Side-chain changes in a minibinder against an Acidimicrobiales shikimate kinase

The target is shikimate kinase from Acidimicrobiales, possibly a single domain of it: MPLLRHLTLVQAQRRSWRRGLRVSKISVSFASCTCFTDGVSTTRSSETGKPAHKNIVLTGFMGTGKSTVGRLLAIELGRDFVDTDNMIVSRHGPIAEIFADHGEAHFRSIERDLARELAAQVGLVVATGGGMLLQDEVGEALAGHQLFCLTAPADVIVARVLADSSGVVRPLLAGPDAEANAVQLLTERALRYRMFEQVDTDGLTPAQVVAEIRRRISPAADNS

The starting design is a three-helix minibinder of 64 residues: DDEDFDLAFIALKFVMVIAFRKFLKLKGKKPRPFTEDDADKLKDNKEFKRIYLMLYNKVKKRRR

The predicted pose of the binder on its target:
Amino acid sequence: MPLLRHLTLVQAQRRSWRRGLRVSKISVSFASCTCFTDGVSTTRSSETGKPAHKNIVLTGFMGTGKSTVGRLLAIELGRDFVDTDNMIVSRHGPIAEIFADHGEAHFRSIERDLARELAAQVGLVVATGGGMLLQDEVGEALAGHQLFCLTAPADVIVARVLADSSGVVRPLLAGPDAEANAVQLLTERALRYRMFEQVDTDGLTPAQVVAEIRRRISPAADNS
Amino acid sequence: DDEDFDLAFIALKFVMVIAFRKFLKLKGKKPRPFTEDDADKLKDNKEFKRIYLMLYNKVKKRRR
Repeated sequence: MPLLRHLTLVQAQRRSWRRGLRVSKISVSFASCTCFTDGVSTTRSSETGKPAHKNIVLTGFMGTGKSTVGRLLAIELGRDFVDTDNMIVSRHGPIAEIFADHGEAHFRSIERDLARELAAQVGLVVATGGGMLLQDEVGEALAGHQLFCLTAPADVIVARVLADSSGVVRPLLAGPDAEANAVQLLTERALRYRMFEQVDTDGLTPAQVVAEIRRRISPAADNS
Repeated sequence: DDEDFDLAFIALKFVMVIAFRKFLKLKGKKPRPFTEDDADKLKDNKEFKRIYLMLYNKVKKRRR
């Protein structure tokens, strides 16, 4: 059975489904996080004469350069940089130990609390753990800020996830079903990341990714 | 259901990439990007098809 023919059949089924689908809230009803058409005044005038800047929040798969891009972006904008996983480690110890001692649900509650803390701040560049913004409550808490998902080709993502020795990707990658578990995890997250504004990193240096984000943050203020 | 078809399409992309990496590993080769040319060359390769179909069926079994 040719692999291209298999892909073509899946695509044909997709088109048939799409013709029967009404405009739904699948991609839109949760798009408040995108800031795409959020016409709410985002500039907080202050008596200090300095406008409050929304936080810039980066999400996406490991290996898309969130921390590298986020750190460089913060330098260029003169803003503070925060990495949420590093903050959690600093406050609570190694994430693997948190999972072992208290379970994943407790780790996710720490992430939710941190999201509320960061949402109350302004002028940050935040790099988040890959699963953090996939919690509905986190997305809601950070909805007032500018959220970007860094993306890369499937080959790049797979290579970095399978090479990860940090323990952040669970031991799902061990055992006889490791590849199937990896596909399931990557597929589910890739679908859910679609709710955020996408910034493609393929073929770009960190500086070029930063330039693209900066262009999107201030489209009316730039010469573009 | 449109979400279900999108999920299947995304899953297929990752299946192909991972199957290709496994195929290269079994041949003693270093991992590299999967290309359209690779897909055309491997569409009739018996070993690659076995790897791909085994992985695809495991993933299909796990959906939902």

The site is mostly helical. Binder helix 1 lies along a largely nonpolar strip formed by target Ala154, Val158, Val183, Leu186, Thr187 and Leu191, with charged Asp155, Asp177, Glu179 and Arg194 around it. Binder helices 1 and 3 also reach the target's N-terminal helix. All structures and binding outcomes here are computed, and none has been checked by experiment. Each mutant is made from the best binder so far, called the parent.

With Phe14→Tyr, Pro33→Ala, Asp40→Glu and Lys49→Arg, the binder is predicted to be on par with the parent. Tyr14 keeps an aromatic ring against target Ala154, Val158, Val183 and Leu186, though it loses Thr187. In the binder's loop, Ala33 only grazes target Asp155, where proline rested. Positions 40 and 49 make no lasting contact either way. The starting design remains the parent.

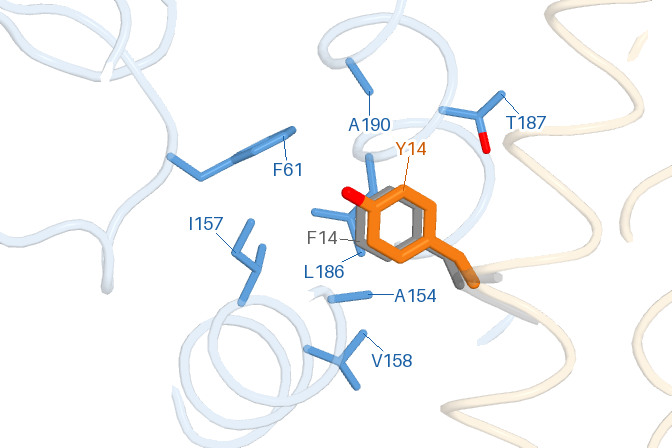
Phe14→Tyr, with the old side chain gray, the new one orange, and target residues including Ala154, Val158 and Leu186 blue. Only one of the repeated predictions is pictured each time, with dashes for its possible hydrogen bonds; the text follows the consensus of the predictions, so the two can differ.

Within helix 1, Phe5→Val, Phe14→Asn and Val15→Lys sharply decrease predicted affinity. In the parent, Phe5 meets target Gln13, Phe14 covers the nonpolar strip, and Val15 touches target Val183. The mutant cannot be placed reliably and is dropped. An amide and a charge plausibly suit this surface poorly, since both would shed water with little in return.

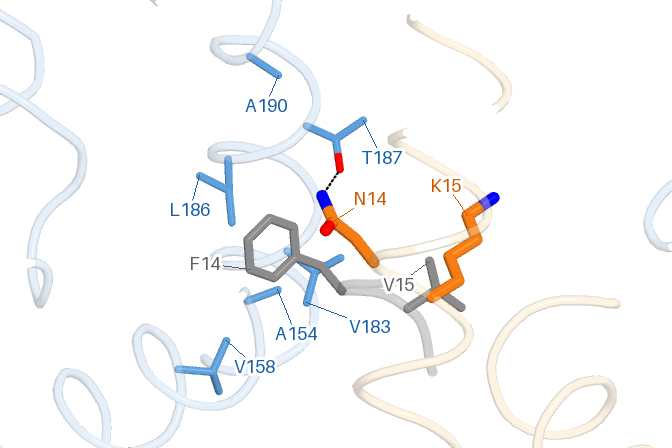
Phe14→Asn and Val15→Lys beside target Val158, Val183 and Leu186.

Next to the parent, the Ile10→Phe, Phe14→Gln and Pro33→His mutant is predicted to bind far worse. No dependable complex emerges, so the parent stays. Position 14 again trades its ring for an amide, while phenylalanine may be too bulky where Ile10 fits against target Thr187 and Leu191. Neither effect can be separated from the loop mutation.

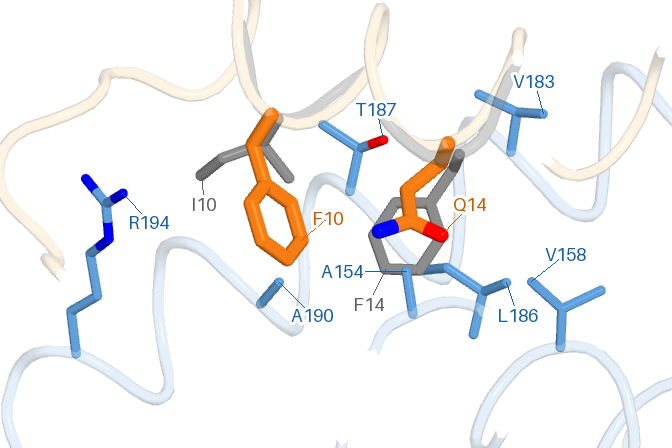
Phe14→Gln and Ile10→Phe, laid onto the parent's pose, near target Val158, Thr187 and Ala190.

The Leu7→Val, Arg32→Lys and Phe48→Ser mutant is expected to bind much more weakly than the parent. Its position on the target is uncertain, and it is set aside. Valine may fall short of target Thr187 and Leu191, which Leu7 reaches. Binder Arg32 only brushes target Asp155, and Phe48 has no stable target contact, although losing its ring could loosen the binder's fold.

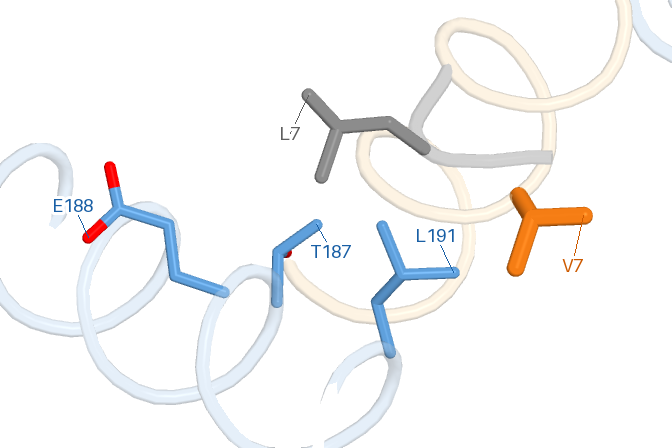
Leu7→Val, laid onto the parent's pose, beside target Thr187, Glu188 and Leu191.

As for Phe5→Met, Ile10→Met and Leu55→Val, the binder ends up with far worse predicted binding. The pose shifts, with position 5 leaving target Gln13 and position 55, in helix 3, leaving target Glu179 and Ala180. Met10 meets target Ala190 instead of Thr187 and Leu191. A new contact between binder Lys13 and target Ala154 apparently cannot compensate, and the parent is retained.

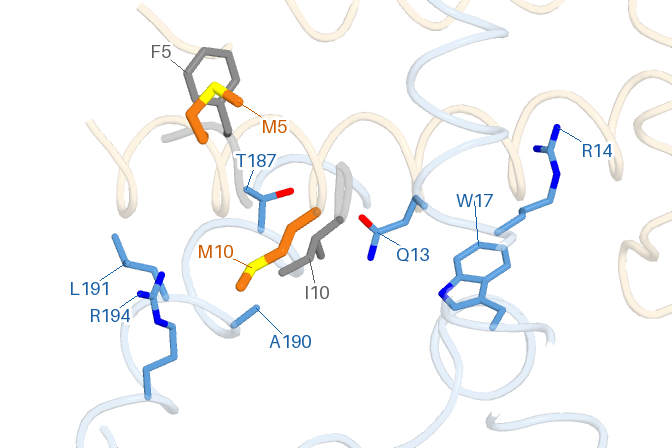
Ile10→Met and Phe5→Met with target Gln13, Thr187, Ala190 and Leu191.

Leu12→Ile, Glu36→Asp and Lys49→Glu are predicted to make a better binder than the parent. In a shifted pose, position 12 moves from target Val10 to His6. Two previously idle positions engage: Asp36 in helix 2 forms a salt bridge with target Arg14, and Glu49 lies against target Leu3. Binder Phe9, Met16 and Phe34 also gain target Leu9, His6 and Leu7, respectively. This broader hold on the N-terminal helix probably explains the gain, and all three mutations are carried forward.

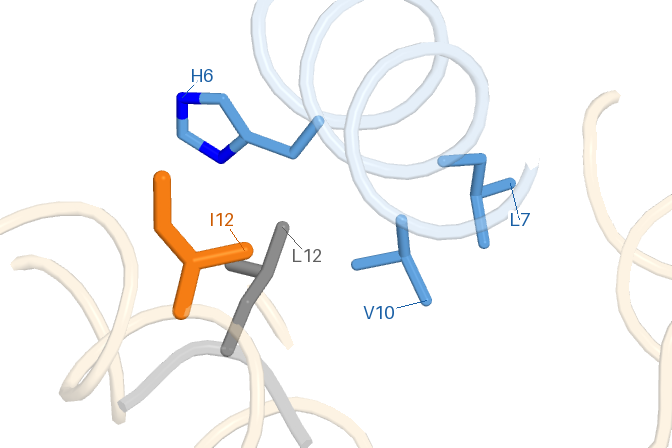
Leu12→Ile beside target His6, Leu7 and Val10.

Together, Asp6→Glu, Leu7→Tyr, Val17→Ile and Arg62→Leu increase the binder's predicted affinity. Glu6 keeps the salt bridge to target Arg194, and Tyr7 spans target Glu188 as well as Thr187 and Leu191. Ile17 brings more bulk to the same target residues, Ala154, Asp155 and Val158. Leu62 gives up a salt bridge to target Asp177 but rests on Ala180 and Asn181, while binder Phe14 gains target Ala190. Fuller packing may be responsible, and all four mutations enter the parent.

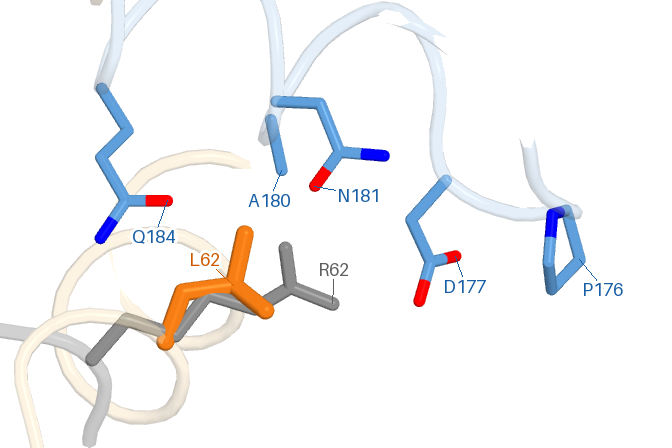
Arg62→Leu near target Asp177, Ala180 and Asn181.

Compared with this parent, the Phe48→Gln, Tyr52→Ile and Leu53→Ala mutant is expected to bind far worse. These helix 3 positions now hold the start of the target chain: Phe48 and Tyr52 touch target Leu3, Tyr52 hydrogen-bonds to target His6, and Leu53 meets target Pro2. Removing both rings and the hydroxyl plausibly undoes that hold. The mutant finds no convincing placement and is discarded.

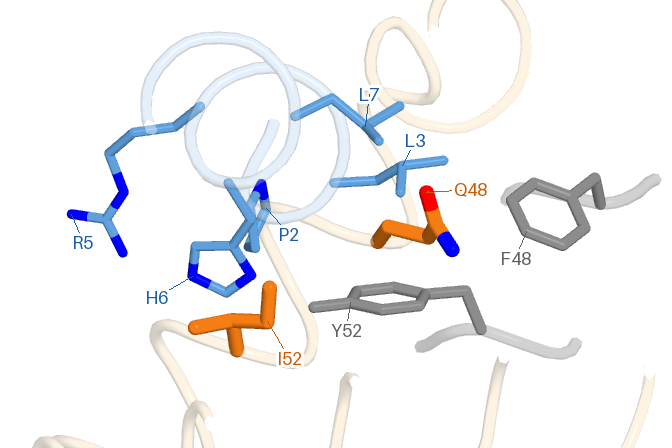
Tyr52→Ile and Phe48→Gln, laid onto the parent's pose, near target Pro2, Leu3 and His6.

The Ile12→Ser, Ile18→Lys and Ala39→Lys mutant is predicted to show weaker binding than the parent. Lys18 still touches target Val158 and adds a salt bridge to Glu179. However, Ser12 scarcely reaches target His6, Lys39 only skims target Gln11, and binder Phe14 and Val15 both lose target Val183. The lost packing seems to outweigh the new charge pair and some gains early in helix 1, so the parent stands.

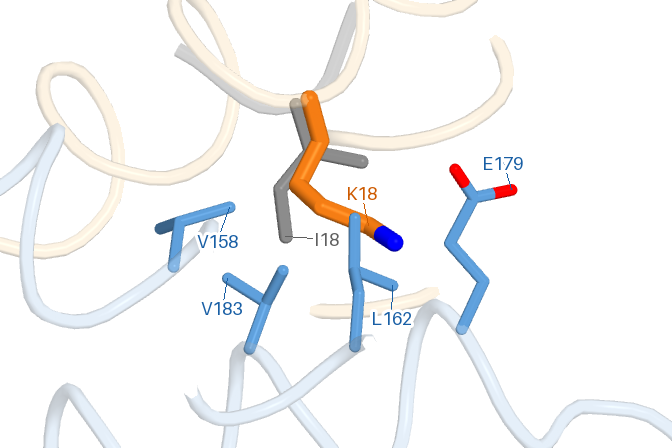
Ile18→Lys among target Val158, Leu162, Glu179 and Val183.

With Tyr7→Arg, Ile10→Met, Ile17→Lys and Phe34→Lys, modelled binding ends up far worse. Arg7 pairs with target Glu188, but the pose shifts, Met10 and Ala11 lose target Thr187, and Lys17 leaves the target patch around Val158. The backbone hydrogen bond from position 34 switches from target Asp155 to Asp202. Even with binder Arg21 now bridging to target Asp155, charge pairs appear a poor substitute for the original fit. None of these mutations is kept.

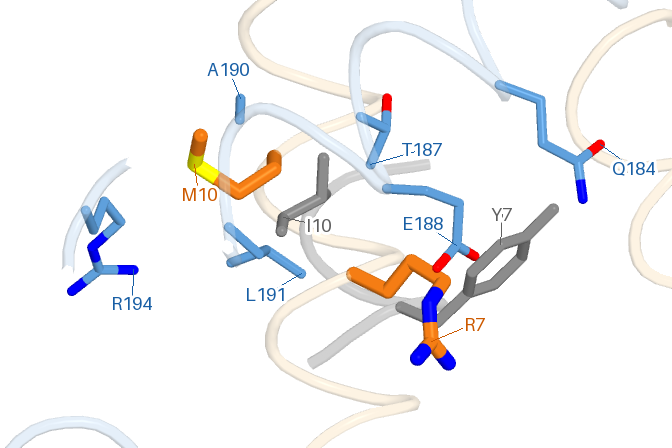
Tyr7→Arg and Ile10→Met beside target Thr187, Glu188 and Leu191.

Glu3→Gln, Phe5→Leu and Leu62→Asp are expected to leave the binder about level with the parent. Gln3 largely slips off target Leu191, and position 5 has no persistent contact before or after. Asp62 gains a backbone hydrogen bond to target Gln184 but sits near the like charge of Asp177, while binder Asp36 gains a salt bridge to target Arg15. Gains and losses may cancel, and the parent is unchanged.

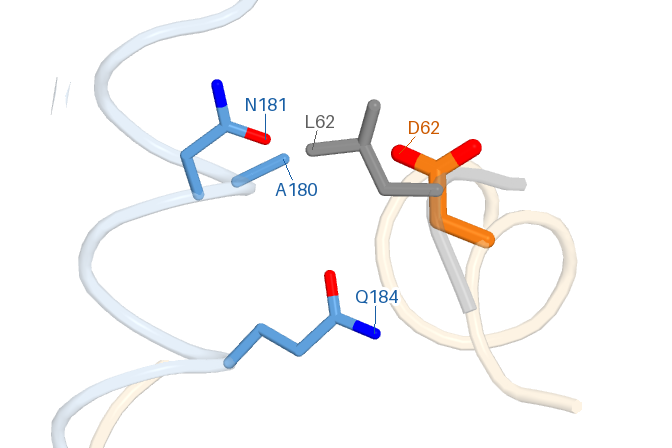
Leu62→Asp near target Ala180, Asn181 and Gln184.

Within the binder, Lys13→Leu, Val15→Thr and Asp44→Asn raise computed affinity. Where Lys13 touched target Val28, Leu13 nestles against target Val10, Trp17 and Ala154, linking the target's N-terminal helix with its nonpolar strip. Binder Phe9 and Ile10 also gain target Trp17. This hydrophobic cluster probably outweighs the fading of target Val183 contacts at positions 14 and 15, while Asn44 stays off the interface. Leu13 is not tested alone, and all three mutations are carried forward.

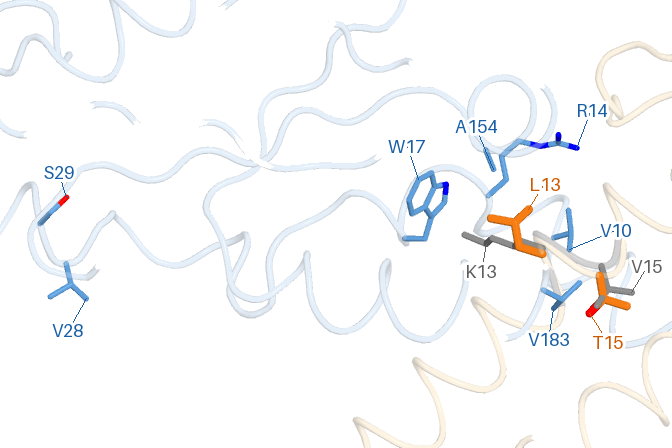
Lys13→Leu and Val15→Thr with target Val10, Trp17, Val28, Ala154 and Val183.

Next to the new parent, the Ile12→Asn, Phe14→Tyr and Phe48→Val mutant is predicted to bind much worse. It has no trustworthy pose and is dropped. In the parent, Ile12 meets target His6 and Phe48 meets target Leu3. Tyr14 was tolerated earlier, which casts suspicion on the other two mutations, although position 14 now adjoins target Trp17 and may have less room for a hydroxyl.

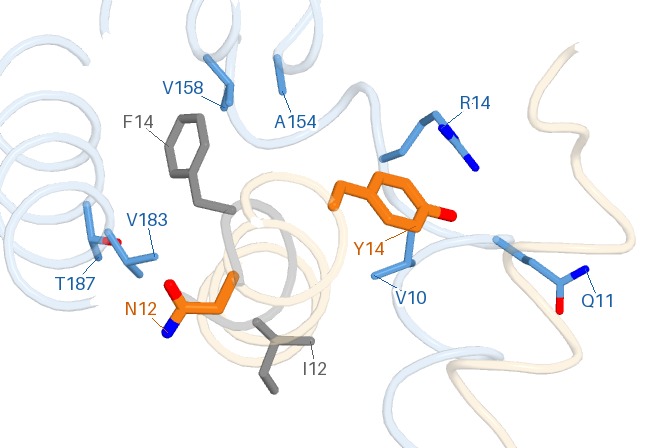
Phe14→Tyr and Ile12→Asn, laid onto the parent's pose, near target Val10, Ala154 and Val158.

The Arg21→Phe, Lys22→Asn, Leu42→Gly and Tyr56→Leu mutant is expected to bind far more weakly. It removes the charge that pairs Lys22 with target Glu179, the Tyr56 ring on target His6, and the Arg21 side chain on target Leu162. Glycine could also destabilize helix 2. Without a reliable model of the complex the cause remains open, and the parent is kept.

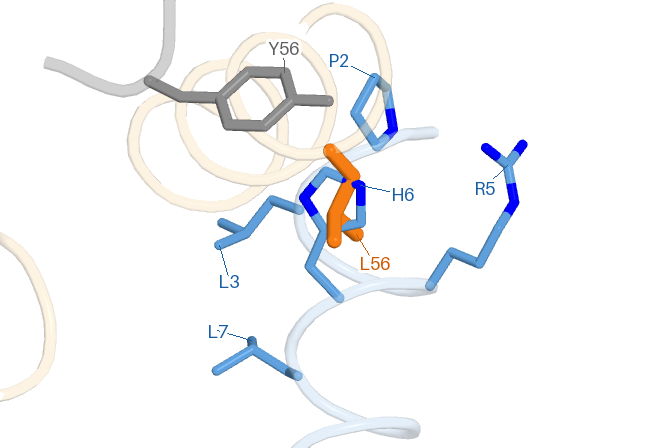
Tyr56→Leu, laid onto the parent's pose, near target Leu3, Arg5 and His6.

As for Phe9→Met, Asp36→Glu, Leu55→Met and Arg63→Phe, predicted binding ends up much worse. In the parent, Phe9 lies across target Leu9, Gln13 and Trp17, Asp36 engages target Gln11 and Arg14, and Leu55 covers target Glu179 and Ala180, while Arg63 hardly touches the target. The first three mutations preserve nonpolar character or charge, so shape and reach may matter, but no credible pose confirms this. The mutant is not adopted.

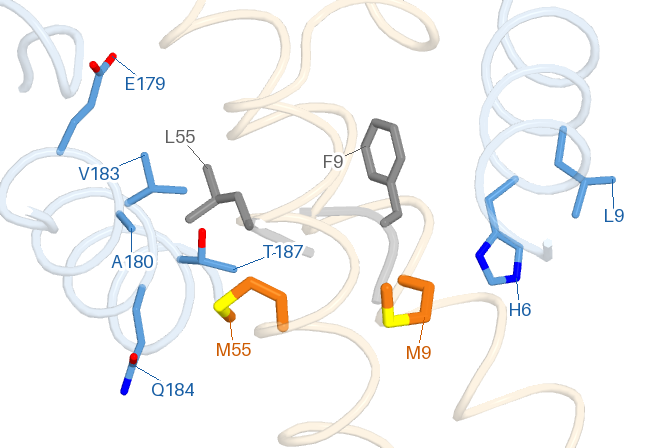
Phe9→Met and Leu55→Met with target Leu9, Glu179 and Ala180.

The best design carries Asp6→Glu, Leu7→Tyr, Leu12→Ile, Lys13→Leu, Val15→Thr, Val17→Ile, Glu36→Asp, Asp44→Asn, Lys49→Glu and Arg62→Leu. Its interface is modelled with confidence, and it is predicted to bind far better than the start.

Its sequence is: DDEDFEYAFIAILFTMIIAFRKFLKLKGKKPRPFTDDDADKLKNNKEFERIYLMLYNKVKKLRR

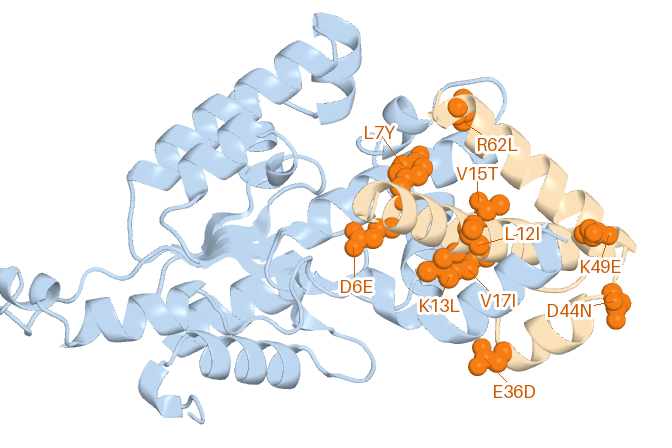
The final complex, with the target pale blue, the binder pale orange, and side chains that differ from the start as orange spheres.

The predictions favor a hydrophobic face on binder helix 1 that covers both the target's nonpolar strip and its Trp17, with aromatic rings at positions 7, 9 and 14 and branched aliphatic side chains at 10, 12, 13, 17 and 18. They also favor a firm hold on the target's N-terminal helix, with binder Phe48, Tyr52 and Tyr56 around target Leu3 and His6, and binder Asp36 facing target Arg14. Other charges sit at the rim, where binder Glu6, Lys22 and Lys58 pair with target Arg194, Glu179 and Asp177.

Because the mutations come in groups, each preference is an inference. With that caution, the predictions argue against amides at binder position 14, methionine or phenylalanine at 10, small polar residues at 12, lysine at 17 or 18, and loss of the helix 3 rings. Above all, they favor keeping nonpolar packing intact over trading it for another salt bridge.